# Side-chain swaps in a minibinder against a c-type cytochrome

The target is a c-type cytochrome from an unclassified Neptuniibacter, possibly one domain of it: MTKKELLLLIGLTGLAFAEFYYMKDFSVSLYGPPNISKGELAFNVNCAACHGEKGLGDGIMSKAIAIKPDNIYQELTDPFSFKAELINSVLDGDISQDGVMPAFRGALTVEQINDIFGYIVHINEAES

The starting binder has 80 residues: SEEERIRGQMKGLKEVAEKNPNLLLQVLRVLEALARKTRAQGNEELLQEVKELVQELVEEFPEIVEGSESMKKVVREVLA

The predicted pose of the binder on its target:
Amino acid sequence: MTKKELLLLIGLTGLAFAEFYYMKDFSVSLYGPPNISKGELAFNVNCAACHGEKGLGDGIMSKAIAIKPDNIYQELTDPFSFKAELINSVLDGDISQDGVMPAFRGALTVEQINDIFGYIVHINEAES
Amino acid sequence: SEEERIRGQMKGLKEVAEKNPNLLLQVLRVLEALARKTRAQGNEELLQEVKELVQELVEEFPEIVEGSESMKKVVREVLA
């Protein structure tokens, strides 16, 4: 790879990071600030049995479903993830390949899922 | 195989519901996901097995299911 080709690659990588940063911030701005207390209640009722009390994929039902549920906190903090896509995955569920995640469309609103996600971040970033 | 995996999941889910009736709604939601999966795969035999398990759980816990609009909705979605 020539020096000019390497410099172009570095420049394009930098532009891709700037684009991802902008779109990631915009995606978060589409939703209001989460209500942590409402998020805790909704999370414990709807998610914790499978995803664990902190959303890390270690819930008591994980043995029964024979698949480790996703670590939601890791997904929420993934620099390449978008909040809108994560909300949609909760609404639509996942039955592809090994997936058995239920669809919550009609059972949870976007606002409730936003609150759930806020709670998960809060509990994992709370002082240990 | 995938069919053996799904049947194993059904057995585990049945055991969870019978030992933990407070988790029945979550068990039913996973069974609904399995019904959608088997329906999309065109596996009519396995889909019928999922429906039969849901009916069995409803008959085992009739007062719990009848008292929950969420559970009744999920059951209708599975059996549709």

The target site combines a hydrophobic helical patch (I60, M61, A64, I65), the stretch from N44 to C50, and a loop from I95 to A107 that offers both nonpolar side chains and exposed backbone. The binder faces it mainly with helices 1 and 2.

All structures and binding outcomes here are computed predictions, not measurements. Each variant is compared with the parent sequence, meaning the best design so far, and every swap is in the binder.

## Variant 1

The swap is K to Q at position 37, in helix 2, and predicted affinity is maintained. Lysine hydrogen-bonds to the target backbone at Q97 and G99, glutamine does so at I95 and S96, and both lie against I95. The positive charge appears dispensable when backbone bonding survives. The parent sequence keeps K37.

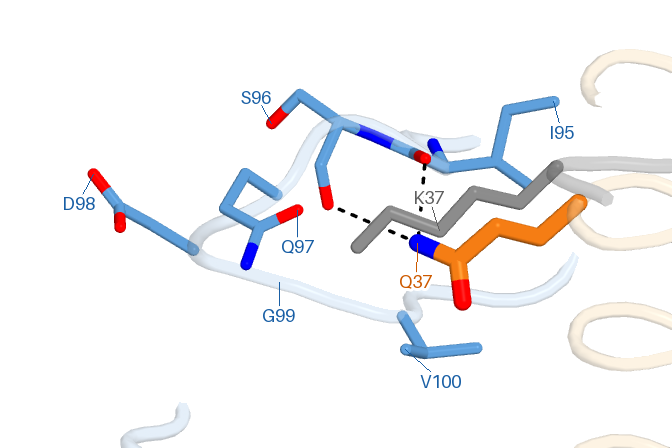
K to Q at position 37, with the old side chain gray, the new one orange and target residues I95 to V100 blue. These views use one predicted model apiece and draw its polar contacts as dashes; a bond that most other predictions lack is treated as absent in the text.

## Variant 2

With V to F at position 16, in helix 1, the modelled interaction is greatly reinforced. Valine only grazes target M61 and A64, whereas phenylalanine rests against both and reaches I60. The ring probably fills space over this hydrophobic patch. Binder L23 and Q26 also gain contacts, and this variant becomes the parent sequence.

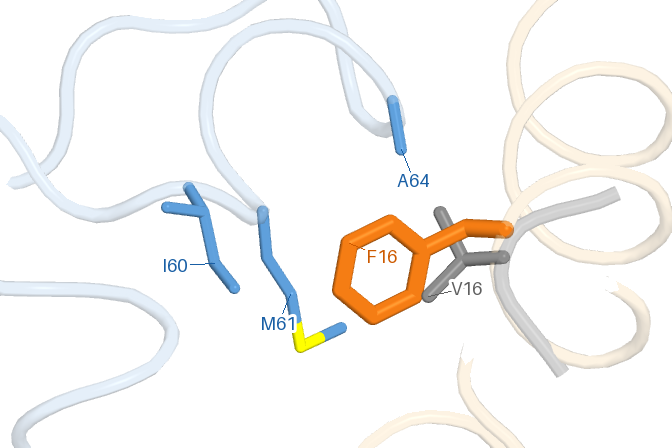
V to F at position 16, with target I60, M61 and A64.

## Variant 3

Swapping L to S at position 34, in helix 2, is predicted to loosen binding. Leucine sits against target V100, which the small, polar serine scarcely reaches. Lost nonpolar contact is a plausible cause, although binder R5 and Q9 also lose polar interactions. L34 stays.

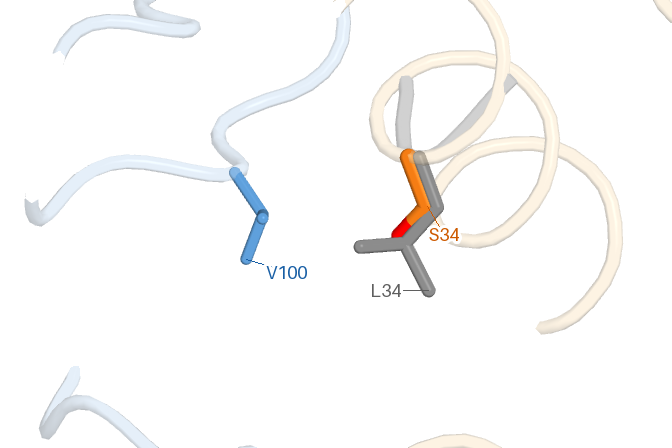
L to S at position 34, beside target V100.

## Variant 4

For R to V at position 5, in helix 1, computed affinity holds about level. Arginine forms a salt bridge with target D98, while valine makes no lasting contact. The bridge may be worth little, or new contacts from binder K37 to target S96 and Q97 may compensate. R5 is retained.

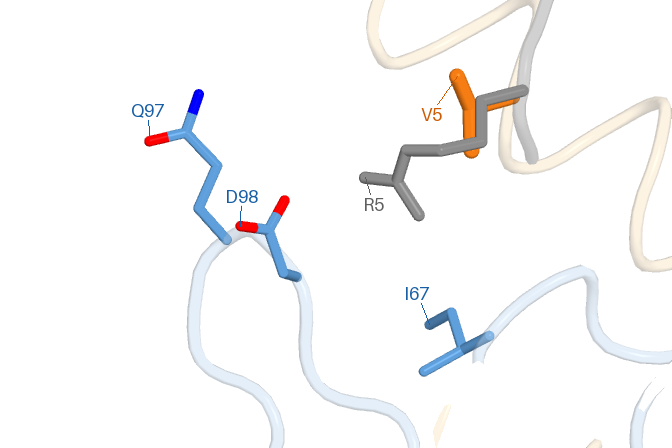
R to V at position 5, with target I67, Q97 and D98.

## Variant 5

Owing to A to I at position 33, in helix 2, the predicted interaction is severely undermined. Alanine contacts only target V100; isoleucine adds I95, M101 and P102. However, binder L34 and R36 lose their hold on target V100 and I95, respectively, suggesting that the branched side chain crowds a close fit. The swap is dropped.

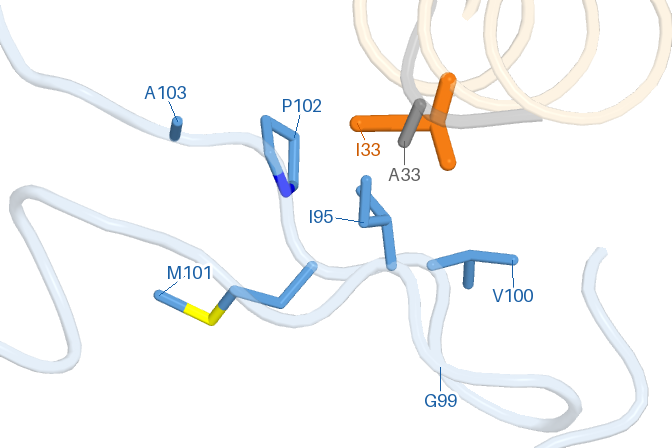
A to I at position 33, with target I95 and G99 to A103.

## Variant 6

Carrying V to A at position 30 and K to A at position 37, the binder is expected to bind far more loosely. Both helix 2 side chains shrink, leaving only faint contact with target V100 and I95, and the lysine's backbone hydrogen bonds disappear. This variant alone cannot apportion the loss, and neither swap is kept.

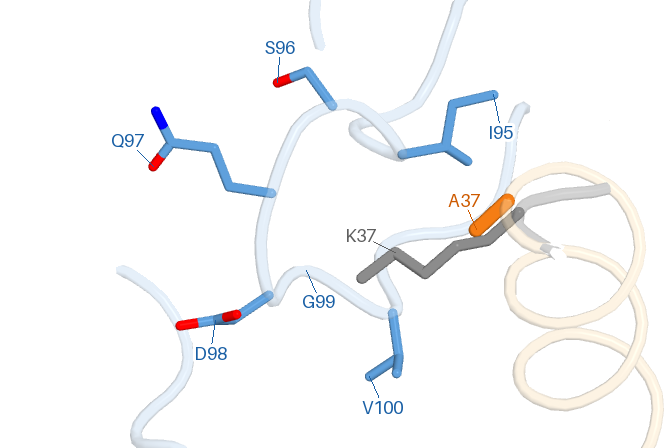
K to A at position 37, with target I95 to V100.

## Variant 7

Here V to A at position 30 stands alone, and predicted affinity worsens. Valine nestles against target V100, whereas alanine merely brushes V100 and P102, probably leaving a gap. The loss is smaller than in variant 6, implying that trimming binder K37 carries an additional cost. V30 remains.

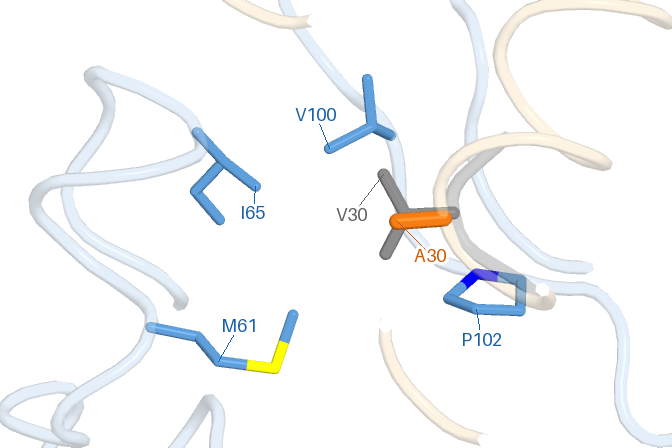
V to A at position 30, with target M61, I65, V100 and P102.

## Variant 8

With K to M at position 37, the computed interaction is undermined. Methionine preserves contact with target I95, but its side chain cannot donate hydrogen bonds to the loop backbone. Binder R5 also leaves target D98. Since neutral glutamine is tolerated at position 37, hydrogen bonding likely matters more than charge. Lysine stays.

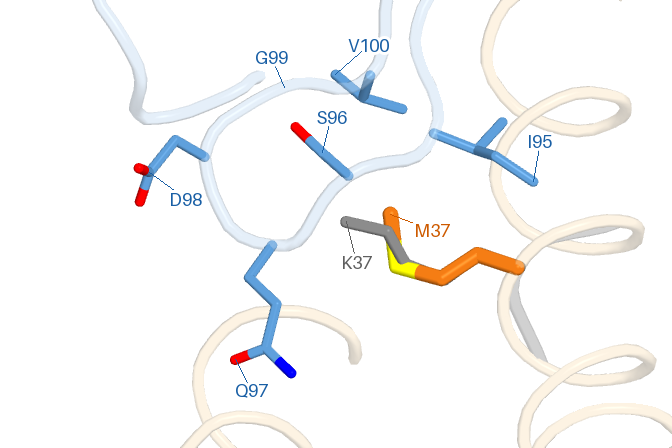
K to M at position 37, with target I95 to V100.

## Variant 9

With A to S at position 33, the binder is predicted to bind much like the parent sequence. Serine still touches target V100 and adds a hydrogen bond to its backbone, while binder L34 loses contact with that residue. Set beside isoleucine, this suggests that small size is what counts here. A33 is retained.

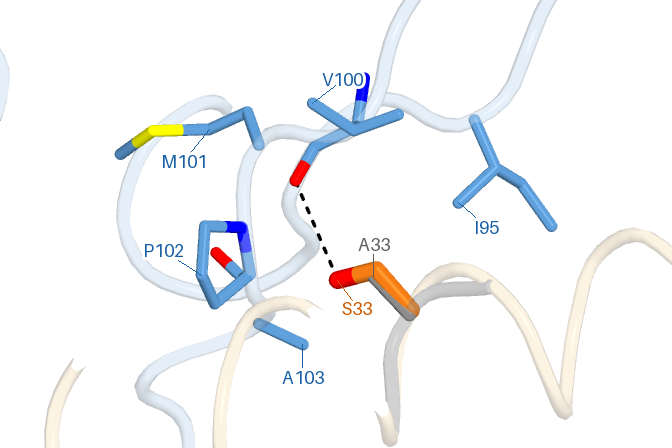
A to S at position 33, with target I95 and V100 to A103.

## Variant 10

The swaps are G to E at position 12, in helix 1, and L to F at position 23, in the following loop; modelled affinity worsens. Glycine hardly meets the target, whereas glutamate reaches target I65 and the backbone of A66, and binder Q9 loses its contacts with I65. Phenylalanine touches target A49 and I60, as leucine does. Either swap could be responsible, and both are discarded.

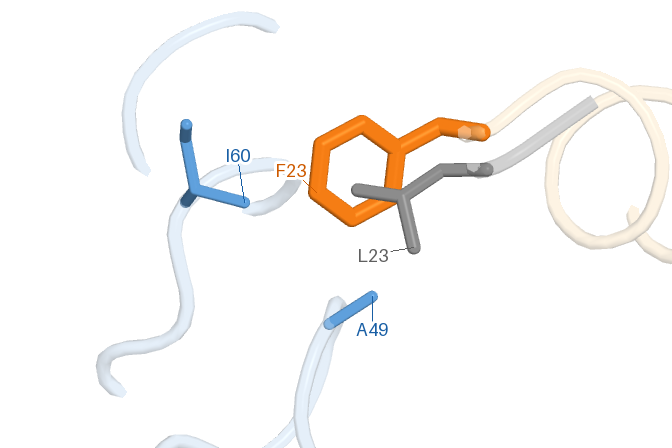
L to F at position 23, with target A49 and I60.

## Variant 11

Through L to W at position 23 and L to F at position 34, the predicted interaction is weakened. Tryptophan keeps target A49 but loses I60, while phenylalanine preserves the contact with target V100. The rings may be too bulky, but their effects cannot be separated. Neither is carried forward.

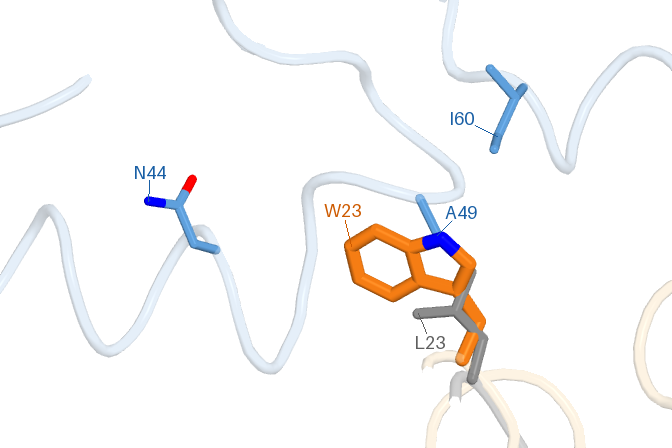
L to W at position 23, with target N44, A49 and I60.

## Variant 12

Swapping L to D at position 23 is expected to tighten binding. Aspartate retains target A49 and gives up I60. Meanwhile, binder Q26 gains a backbone hydrogen bond to target N44 and contact with V45, and binder L13 reaches target M61, although binder Q9 loses its hydrogen bond. Aspartate often suits the start of a helix and may help seat helix 2. This variant becomes the parent sequence.

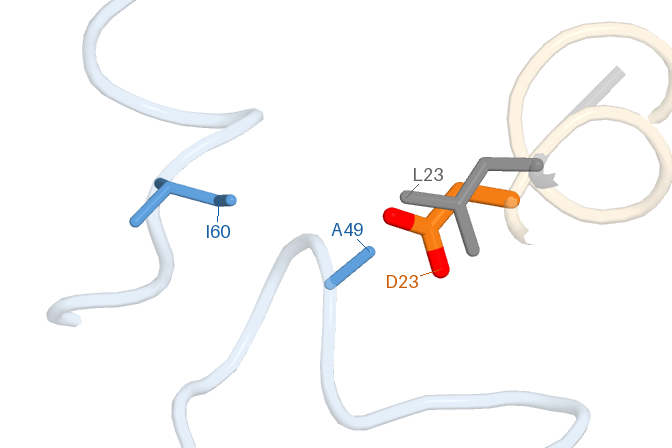
L to D at position 23, with target A49 and I60.

## Variant 13

For E to Q at position 2, in helix 1, predicted affinity is maintained. Glutamate lies near the similarly charged target D98, while neutral glutamine skims target Q97. Any repulsion relieved seems minor, and the parent sequence keeps E2.

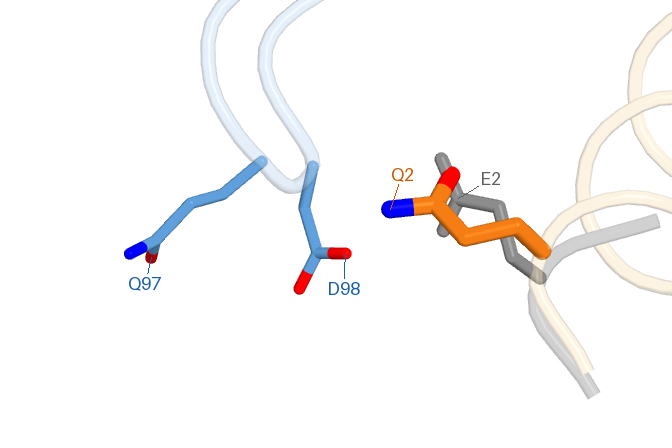
E to Q at position 2, with target Q97 and D98.

## Variant 14

With F to M at position 16 and R to Y at position 29, the modelled interaction is badly undermined. Methionine keeps target I60 and M61 but loses A64. Tyrosine, in helix 2, preserves the arginine's contacts with target P102 and F104 and adds a hydrogen bond to N46. Binder D23 loses target A49. Variant 2 makes the missing F16 ring a suspect, but neither swap is isolated. Both are dropped.

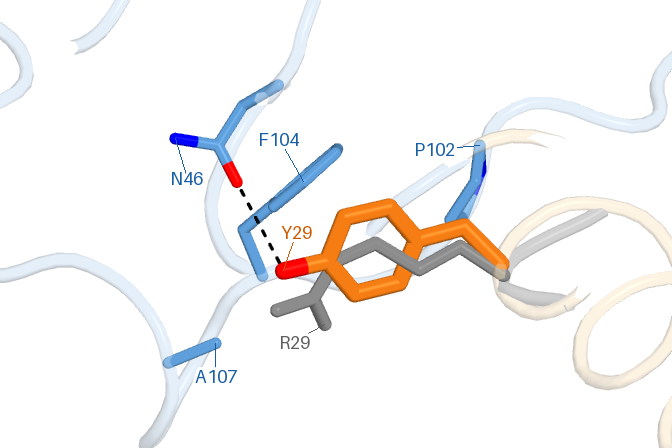
R to Y at position 29, with target N46, P102, F104 and A107.

## Variant 15

Carrying Q to I at position 9, in helix 1, and N to H at position 20, in the loop, the binder is predicted to bind more tightly. Isoleucine, like glutamine, lies against target I65 and may be a better nonpolar partner. Histidine, like asparagine, only grazes target I60. Binder R5 trades its salt bridge for a backbone hydrogen bond at target D98, and binder K37 gains one at target I95. Credit belongs to the pair, and both enter the parent sequence.

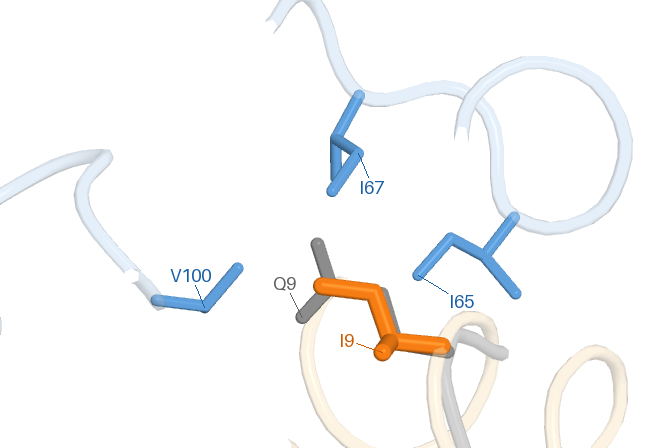
Q to I at position 9, with target I65, I67 and V100.

## Variant 16

The swap is E to D at position 52, in helix 3, and computed affinity is essentially unchanged. Neither acidic side chain makes sustained contact with the target, which probably explains the indifference. E52 stays.

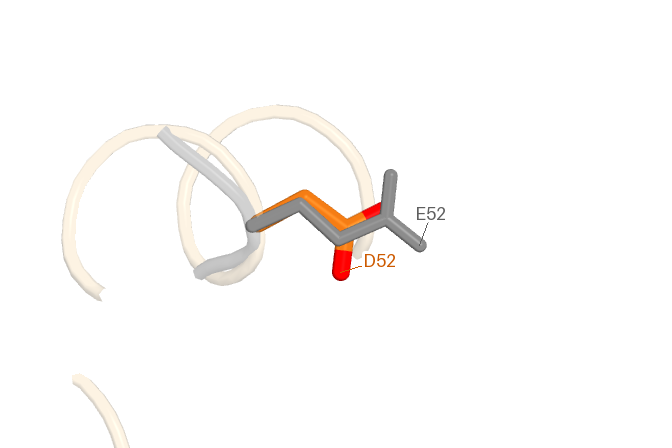
E to D at position 52, with no target residue near enough to draw.

## What this target wants

The best design combines F16, D23, I9 and H20 and is predicted to bind far better than the start, through a confidently modelled interface: SEEERIRGIMKGLKEFAEKHPNDLLQVLRVLEALARKTRAQGNEELLQEVKELVQELVEEFPEIVEGSESMKKVVREVLA

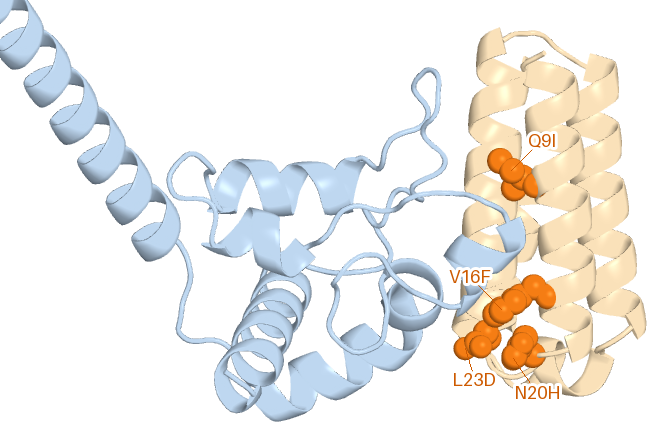
The final complex, with the target pale blue, the binder pale orange and side chains that differ from the start as orange spheres.

On binder helix 1, the predictions favor a hydrophobic face: an aromatic ring at position 16 over target I60, M61 and A64, supported by binder L13 and I9, the latter tested only alongside H20. At position 23 they favor aspartate, with nearby Q26 hydrogen-bonding to the target backbone at N44, V45 and A49.

On helix 2, they favor valine at position 30 and leucine at 34 against target V100, a small residue at 33, and a long hydrogen-bond donor at 37. The swaps at positions 2, 5 and 52 make little predicted difference.

The predictions argue against bulk at position 33, shorter side chains at 30 or 34, and a nonpolar residue at 37. Aromatics at 23 or 34, glutamate at 12, methionine at 16 and tyrosine at 29 also warrant caution, though the evidence against them comes only from paired swaps.